The target was a DUF1653 domain-containing protein from Alphaproteobacteria. Its binding site spanned several strands and adjoining loops, mixing aromatic side chains with charges of both signs.

Target sequence: MGIEGRFLDRFHRLPNGYCLGRYQGRRWGVTKKAAKDERRFWLYAEELGGSDFVSLNLYRGSQGRFYLRPCEMAEAKVRRFVLGFHPEPHRIS

Starting antibody Fv, heavy and light variable domains: VH: QVQLVQSGAEVKKPGASVKVSCKAFGYTFTHHAIHWVRQAPGQGLEWVGWIRAINGKTNYAQKFQGRVTMTRDTSISTAYMELSRLRSDDTAVYYCARRGQESTTLDIWGQGTMVTVSS VL: DIQMTQSPSSVSASVGDRVTIACRASESIYNFLNWYQQRPGKAPQLLIYAAEFLESGVPSRFSGSGSGTDFTLTINSLQPEDFATYYCQQNHGSLKTFGGGTKLEIK

Computed backbone of the complex, before any changes:
Amino acid sequence: MGIEGRFLDRFHRLPNGYCLGRYQGRRWGVTKKAAKDERRFWLYAEELGGSDFVSLNLYRGSQGRFYLRPCEMAEAKVRRFVLGFHPEPHRIS
Amino acid sequence: QVQLVQSGAEVKKPGASVKVSCKAFGYTFTHHAIHWVRQAPGQGLEWVGWIRAINGKTNYAQKFQGRVTMTRDTSISTAYMELSRLRSDDTAVYYCARRGQESTTLDIWGQGTMVTVSS
Amino acid sequence: DIQMTQSPSSVSASVGDRVTIACRASESIYNFLNWYQQRPGKAPQLLIYAAEFLESGVPSRFSGSGSGTDFTLTINSLQPEDFATYYCQQNHGSLKTFGGGTKLEIK
């Protein structure tokens, strides 16, 4: 339960929409979406300059429990990404 | 308009092969998997397998291992299912369906392709 | 391999009735259960996903519930267009198995 709490905390702190950041020393682009009901979430991330990616859904059930659904990849992979991704500060461009 | 359009009905003899096509419209084909599901007359739905459009990776139900081949051509946004060594109990409507991103559901279905296997 | 058992196999009901259809998994599938509706001669259509979320355009008289191994689909105030066959599908394991279906017939 404590590990689940850390995952959810990190996940929900990600900005909605697109952001840049770093994971394991590489640059990544991450898109997070939340449905209006705040019960359905989607995340897609891709390594910039590489071919790696992360994709997952997160659902909050009517009883408040969260369910993590990786998209055709290991749960450990998507969890490590969310826990280890560091958004970069907003840049003026 | 998001849709999947399948090839027309086929009549085959036992021992032959059939290849059904499924062309995608209105969405980015490579972002989704295509599942194949069949339904024998008067019977329930039976999952055959999926193909991931981006890289061609497949996963087949055990019952079909060795007889089914799923492929795709990303240049024309089309998935294919080929079933070999046909038997009379392969007579069914064969559906393709897109796997949605939001829920890993089959959210868009083709119209179905009747494959009849008779001697 | 995860087996899905639907009950009943058929149900006879009248317009306006409340109908409940059950689906049981042979092992926990968490909330990764979908419901499909199939009208005669038509392709199946997604109705509910992740046990309880309605697909866009699905009337609010439909609802889904459950987690783990036991799931239900409920139709409140049955309408003529609801006479169809309903399938559950587990989406937890690598094989995406369907239940045997429940045919909803007019009484």

Residues were numbered sequentially along each chain, not by an antibody convention. All structures and effects on binding were computed predictions, untested in the laboratory. Each variant was made from and compared with the reference, the best design up to that point.

The first variant combined heavy R99K and Q101L. The arginine had formed a salt bridge with target E72, and the glutamine had rested against target W42. Predicted affinity matched the reference, which was kept. The lysine preserved the bridge, suggesting that either positive side chain could serve, while the leucine met target Y44 and hydrogen-bonded through its backbone to N57.

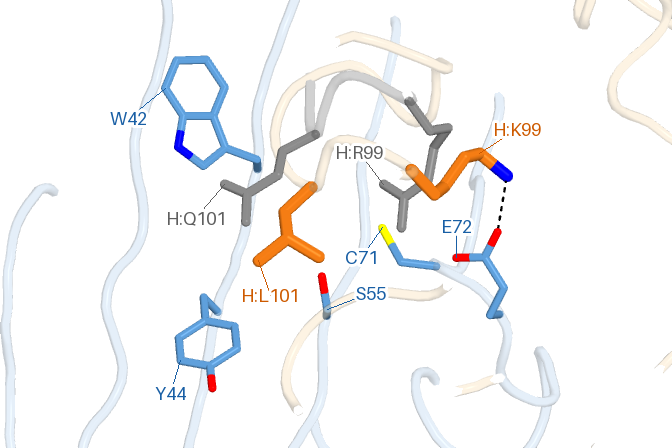
Heavy R99K and Q101L, with old side chains in gray, new ones in orange, and target W42, Y44 and E72 in blue. These views use one predicted model apiece and draw its polar contacts as dashes; the text counts only contacts that most of the models share.

Heavy E102K and light F53N replaced a glutamate whose backbone bonded to target N57 and a ring lying against target R39, R40 and Y59. Predicted binding fell sharply. The variant could not be placed reliably, leaving the charge reversal and the lost ring as possible causes.

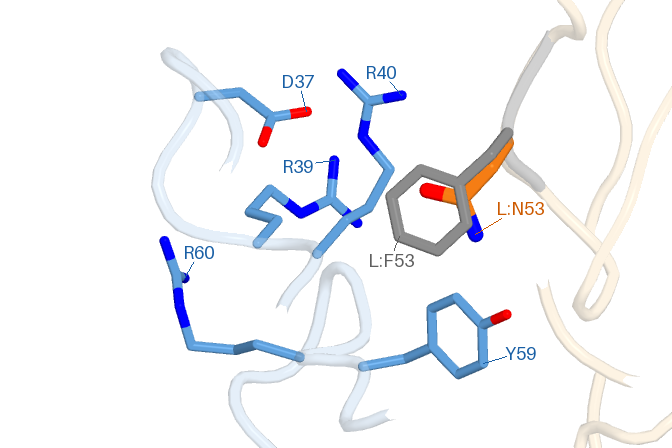
Light F53N, overlaid on the reference pose, with target R39, R40 and Y59.

Heavy R99L and light E52R altered the salt-bridge partners of target E72 and R39, respectively. The modelled complex was far less stable and had no dependable arrangement. Removing one charge pair and making the other repulsive was a plausible explanation.

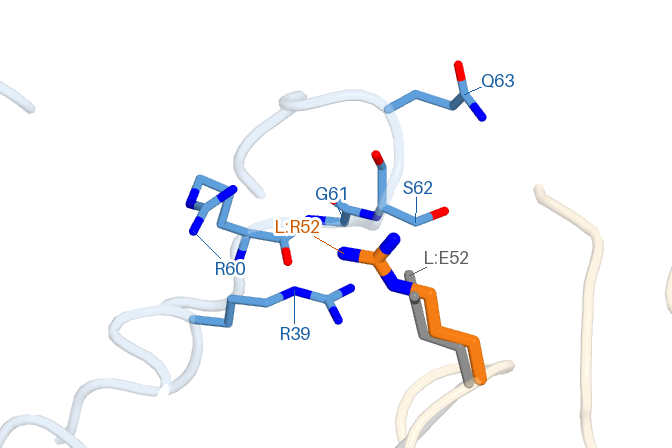
Light E52R, overlaid on the reference pose, with target R39 and S62.

Heavy T104L changed a residue touching target R69, while light H92D changed one with no consistent contact. The binder was predicted to grip more loosely. Its position was uncertain, so contacts could not explain the loss.

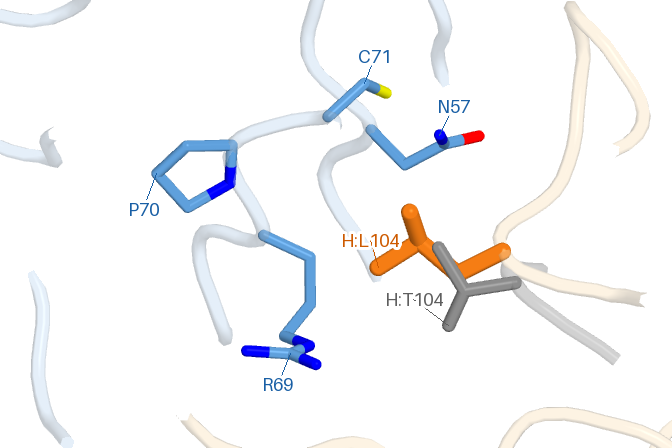
Heavy T104L with target N57, R69 and C71.

Light A50W enlarged a small side chain beside target Y59. Predicted affinity stayed level, and the starting design remained the reference. The tryptophan also reached target R40 and N57, but neighbouring contacts were rearranged, perhaps cancelling any benefit.

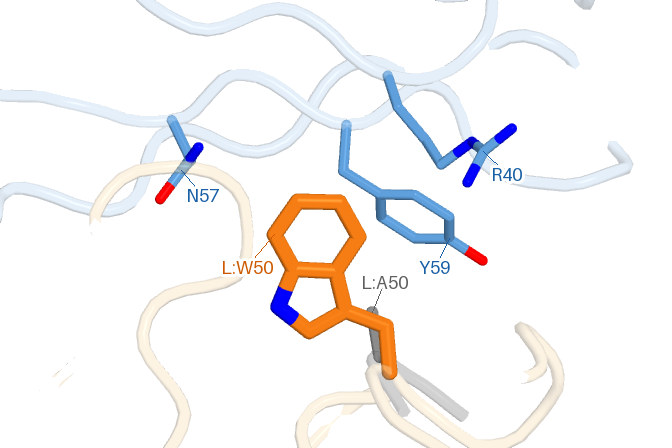
Light A50W with target R40, N57 and Y59.

Light Y30E put an acid in place of a ring that leaned on target Y67. Predicted binding improved, and this variant became the reference. The glutamate kept that contact, and light N91 gained a hydrogen bond to target R69. Negative charge probably suited the surroundings of target R65, although no salt bridge appeared in this model.

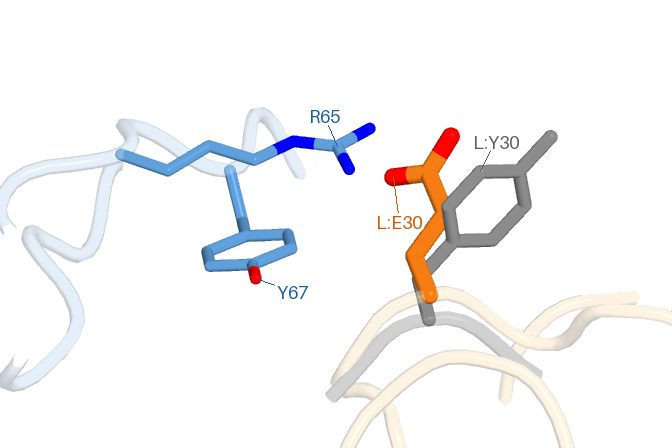
Light Y30E with target R65 and Y67.

Heavy Q101V and S103T replaced a glutamine against target W42 and a serine that only grazed target N57 and Y59. The modelled complex was about equally stable, so neither was retained. The valine still touched target W42 and the threonine bonded to Y59 through its backbone, suggesting little need for the original side chains.

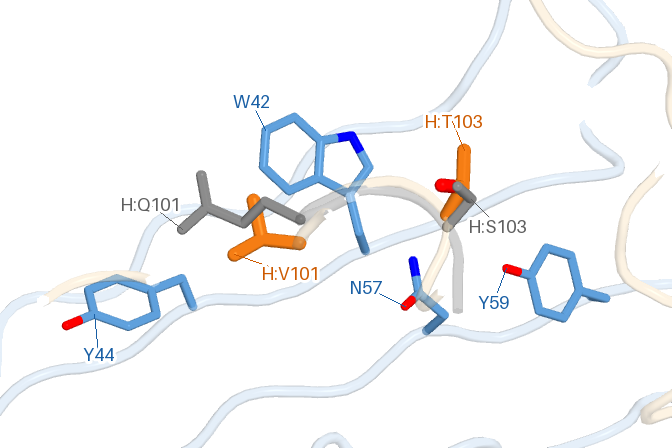
Heavy Q101V and S103T with target W42, N57 and Y59.

Heavy N55S, at the fringe of target F53, accompanied light F32I and F53R, whose rings had covered target Y67, L68 and R69, and target R39, R40 and Y59, respectively. The predicted grip was much looser, with no trustworthy placement. Lost aromatic packing and an arginine facing other arginines may both have contributed.

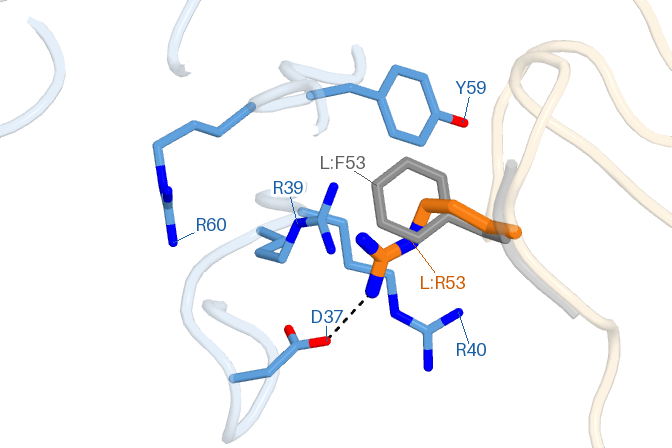
Light F53R with target R39, R40 and Y59.

Heavy E102Y and light H92T replaced a glutamate that paired with target K33 and touched W42, and a histidine that skimmed target R69. Predicted affinity was similar, and the reference stood. The tyrosine lay against target K33, W42 and Y44, so packing may have compensated for the lost salt bridge.

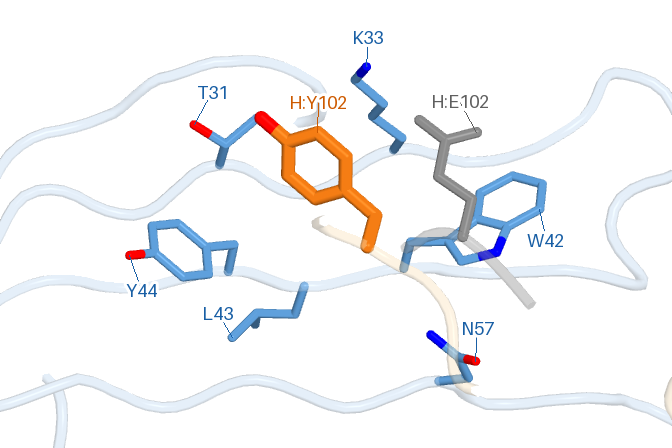
Heavy E102Y with target K33, W42 and Y44.

Light F53Y added a hydroxyl to the ring against target R39, R40 and Y59, while light N91V removed an amide bonded to target R69. Predicted binding declined. The tyrosine gained hydrogen bonds to target R39 and the R60 backbone, but the valine retained only its backbone bond to R69, plus some packing. Extra hydrogen bonds need not repay the cost of shedding water, though either replacement could have been responsible.

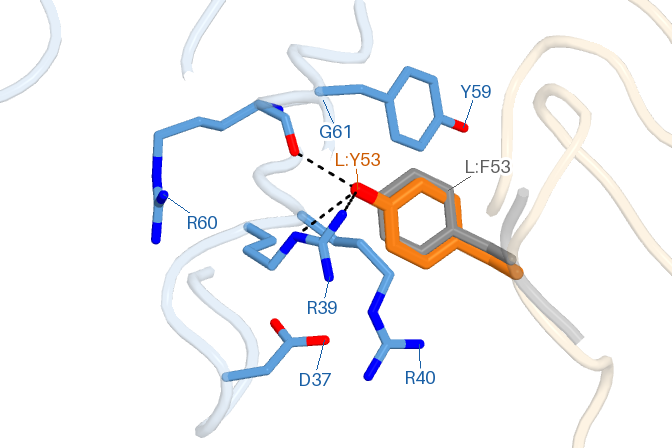
Light F53Y with target R39, R40, Y59 and R60.

Heavy R99M removed the charge paired with target E72, while light E30Y and N31W placed rings at two positions touching target Y67. The modelled complex was much less stable and its geometry unresolved. Losing the salt bridge and undoing the earlier gain were likely factors.

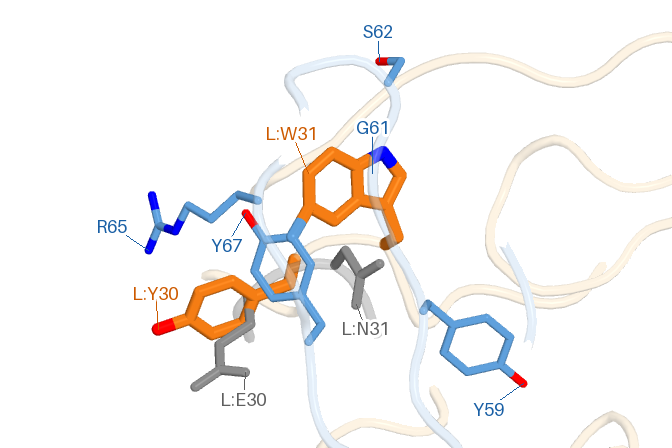
Light E30Y and N31W with target Y59, R65 and Y67.

Light E52S alone shortened a side chain that formed a salt bridge with target R39 and a hydrogen bond with the S62 backbone. The binder was predicted to hold less tightly. The serine scarcely reached target R39. Since the S62 bond had vanished harmlessly in the first variant, the salt bridge probably mattered more.

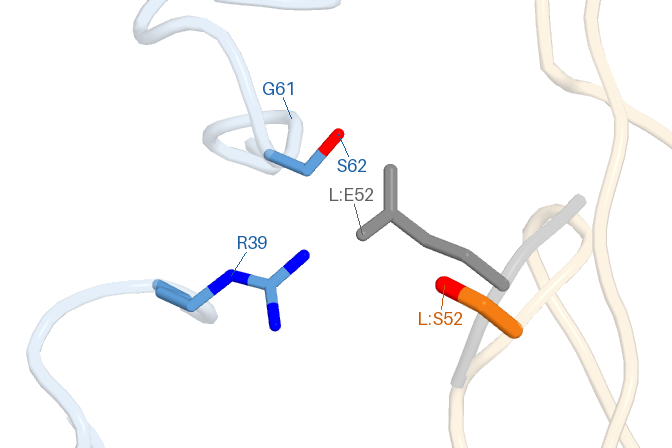
Light E52S with target R39, G61 and S62.

Light E52S was then combined with light N91S, changing partners of target R39 and R69. The predicted loss of affinity was large. Light S91 kept only the backbone bond to target R69, and comparison with E52S alone suggested that the asparagine side chain made its own contribution.

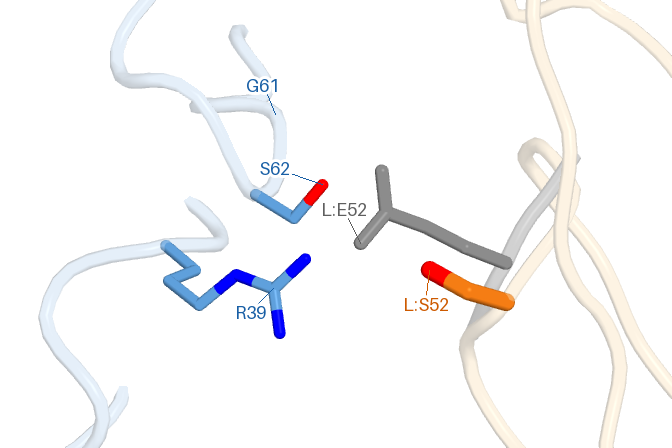
Light E52S in the double variant, with target R39 and S62.

Heavy R52F replaced an arginine that touched target F53 and bonded to the E72 backbone, and light N31I replaced an asparagine against target Y67. Predicted binding rose, and both entered the reference. The phenylalanine stayed against target F53, the isoleucine spanned target Y59 and Y67, and light E30 gained a salt bridge with target R65. Nonpolar packing plausibly helped, even as light E52 and N91 each lost a hydrogen bond.

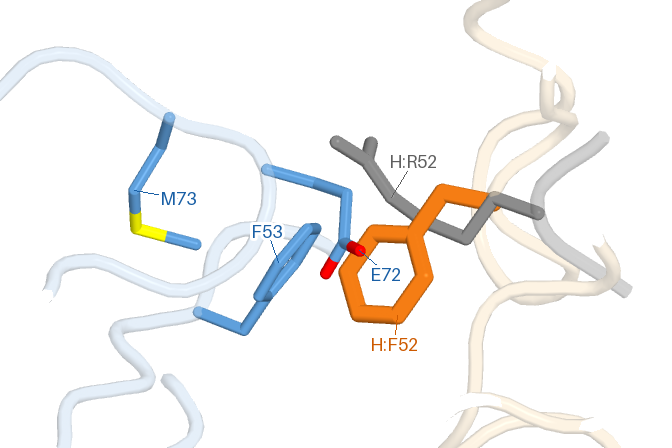
Heavy R52F with target F53, E72 and M73.

Heavy F52I and I54K changed two residues against target F53, while light K96W removed a positive charge near target R69. The modelled complex was more stable, and all three were carried forward. The isoleucine touched target F53 and E72, the new lysine formed a salt bridge with target E46 while lying along S51 and F53, and the tryptophan merely brushed target R69. Better charge matching was a likely reason, though no replacement was isolated.

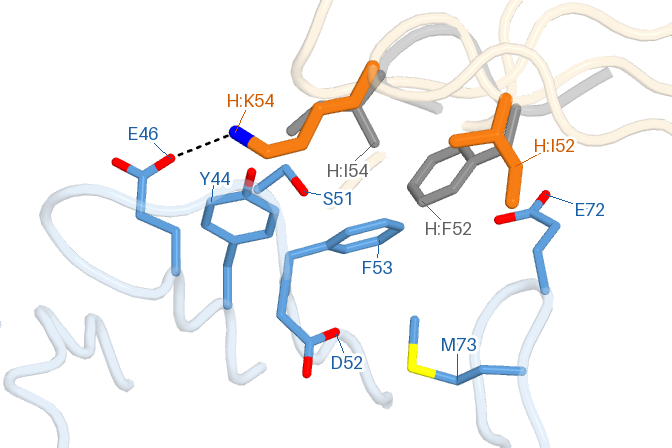
Heavy F52I and I54K with target E46, S51, F53 and E72.

Heavy E102W changed the partner of target K33 and W42, light F32G removed a ring against target Y59, Y67 and R69, and light A50M extended a neighbour of target Y59. The predicted grip was about as tight, leaving the reference unchanged. The glycine made no lasting contact, but the tryptophan spread across target K33 to A35 and R40 to W42, and the methionine reached target R69. Gains and losses apparently balanced.

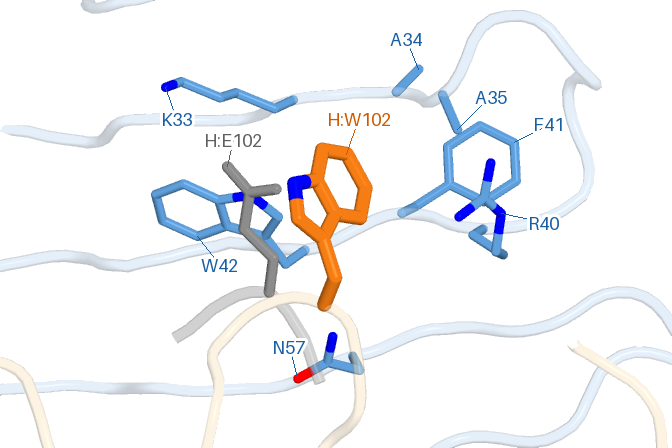
Heavy E102W with target K33, A34, A35, R40 and W42.

Light E30W and F53E replaced the acid paired with target R65 and the ring against target R39, R40 and Y59. Predicted affinity dropped. The tryptophan touched target Y67 without the salt bridge. The new glutamate paired with target R39 and R40, but lost Y59 and approached the negative D37, costs that may have outweighed the new attractions.

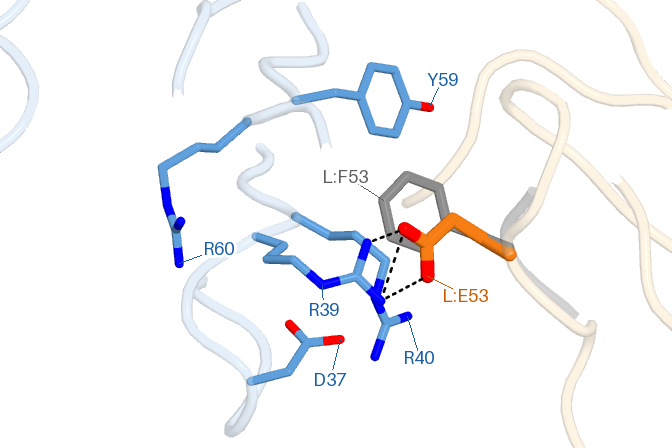
Light F53E with target D37, R39, R40 and Y59.

The best design overall carried heavy R52I and I54K with light Y30E, N31I and K96W. It was predicted to bind far better than the start, with a confidently modelled interface.

Final sequence: VH: QVQLVQSGAEVKKPGASVKVSCKAFGYTFTHHAIHWVRQAPGQGLEWVGWIIAKNGKTNYAQKFQGRVTMTRDTSISTAYMELSRLRSDDTAVYYCARRGQESTTLDIWGQGTMVTVSS VL: DIQMTQSPSSVSASVGDRVTIACRASESIEIFLNWYQQRPGKAPQLLIYAAEFLESGVPSRFSGSGSGTDFTLTINSLQPEDFATYYCQQNHGSLWTFGGGTKLEIK

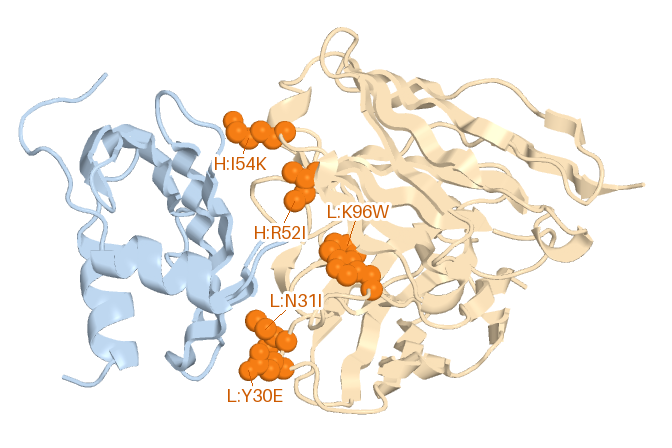
The final complex, with the target in pale blue, the binder in pale orange and side chains differing from the start as orange spheres.

The predictions favored matching the target's charges locally: positive side chains at heavy 99 and 54 for target E72 and E46, and acids at light 52 and 30 for target R39 and R65. Only the two acids were supported by single replacements. Nonpolar residues suited the aromatic patches, with heavy I52 against target F53, light I31 across target Y59 and Y67, and light F53 over target R39, R40 and Y59. Near target R69, the favored design kept light N91 and had no charge at light 96.

Heavy 101 to 103, which often bonded through the backbone, and light 50 tolerated change, but added bulk brought no predicted gain. The changes to avoid were removing the charge at light 52 or heavy 99 and replacing light F53 or N91, although the evidence for the latter three positions came from combined replacements.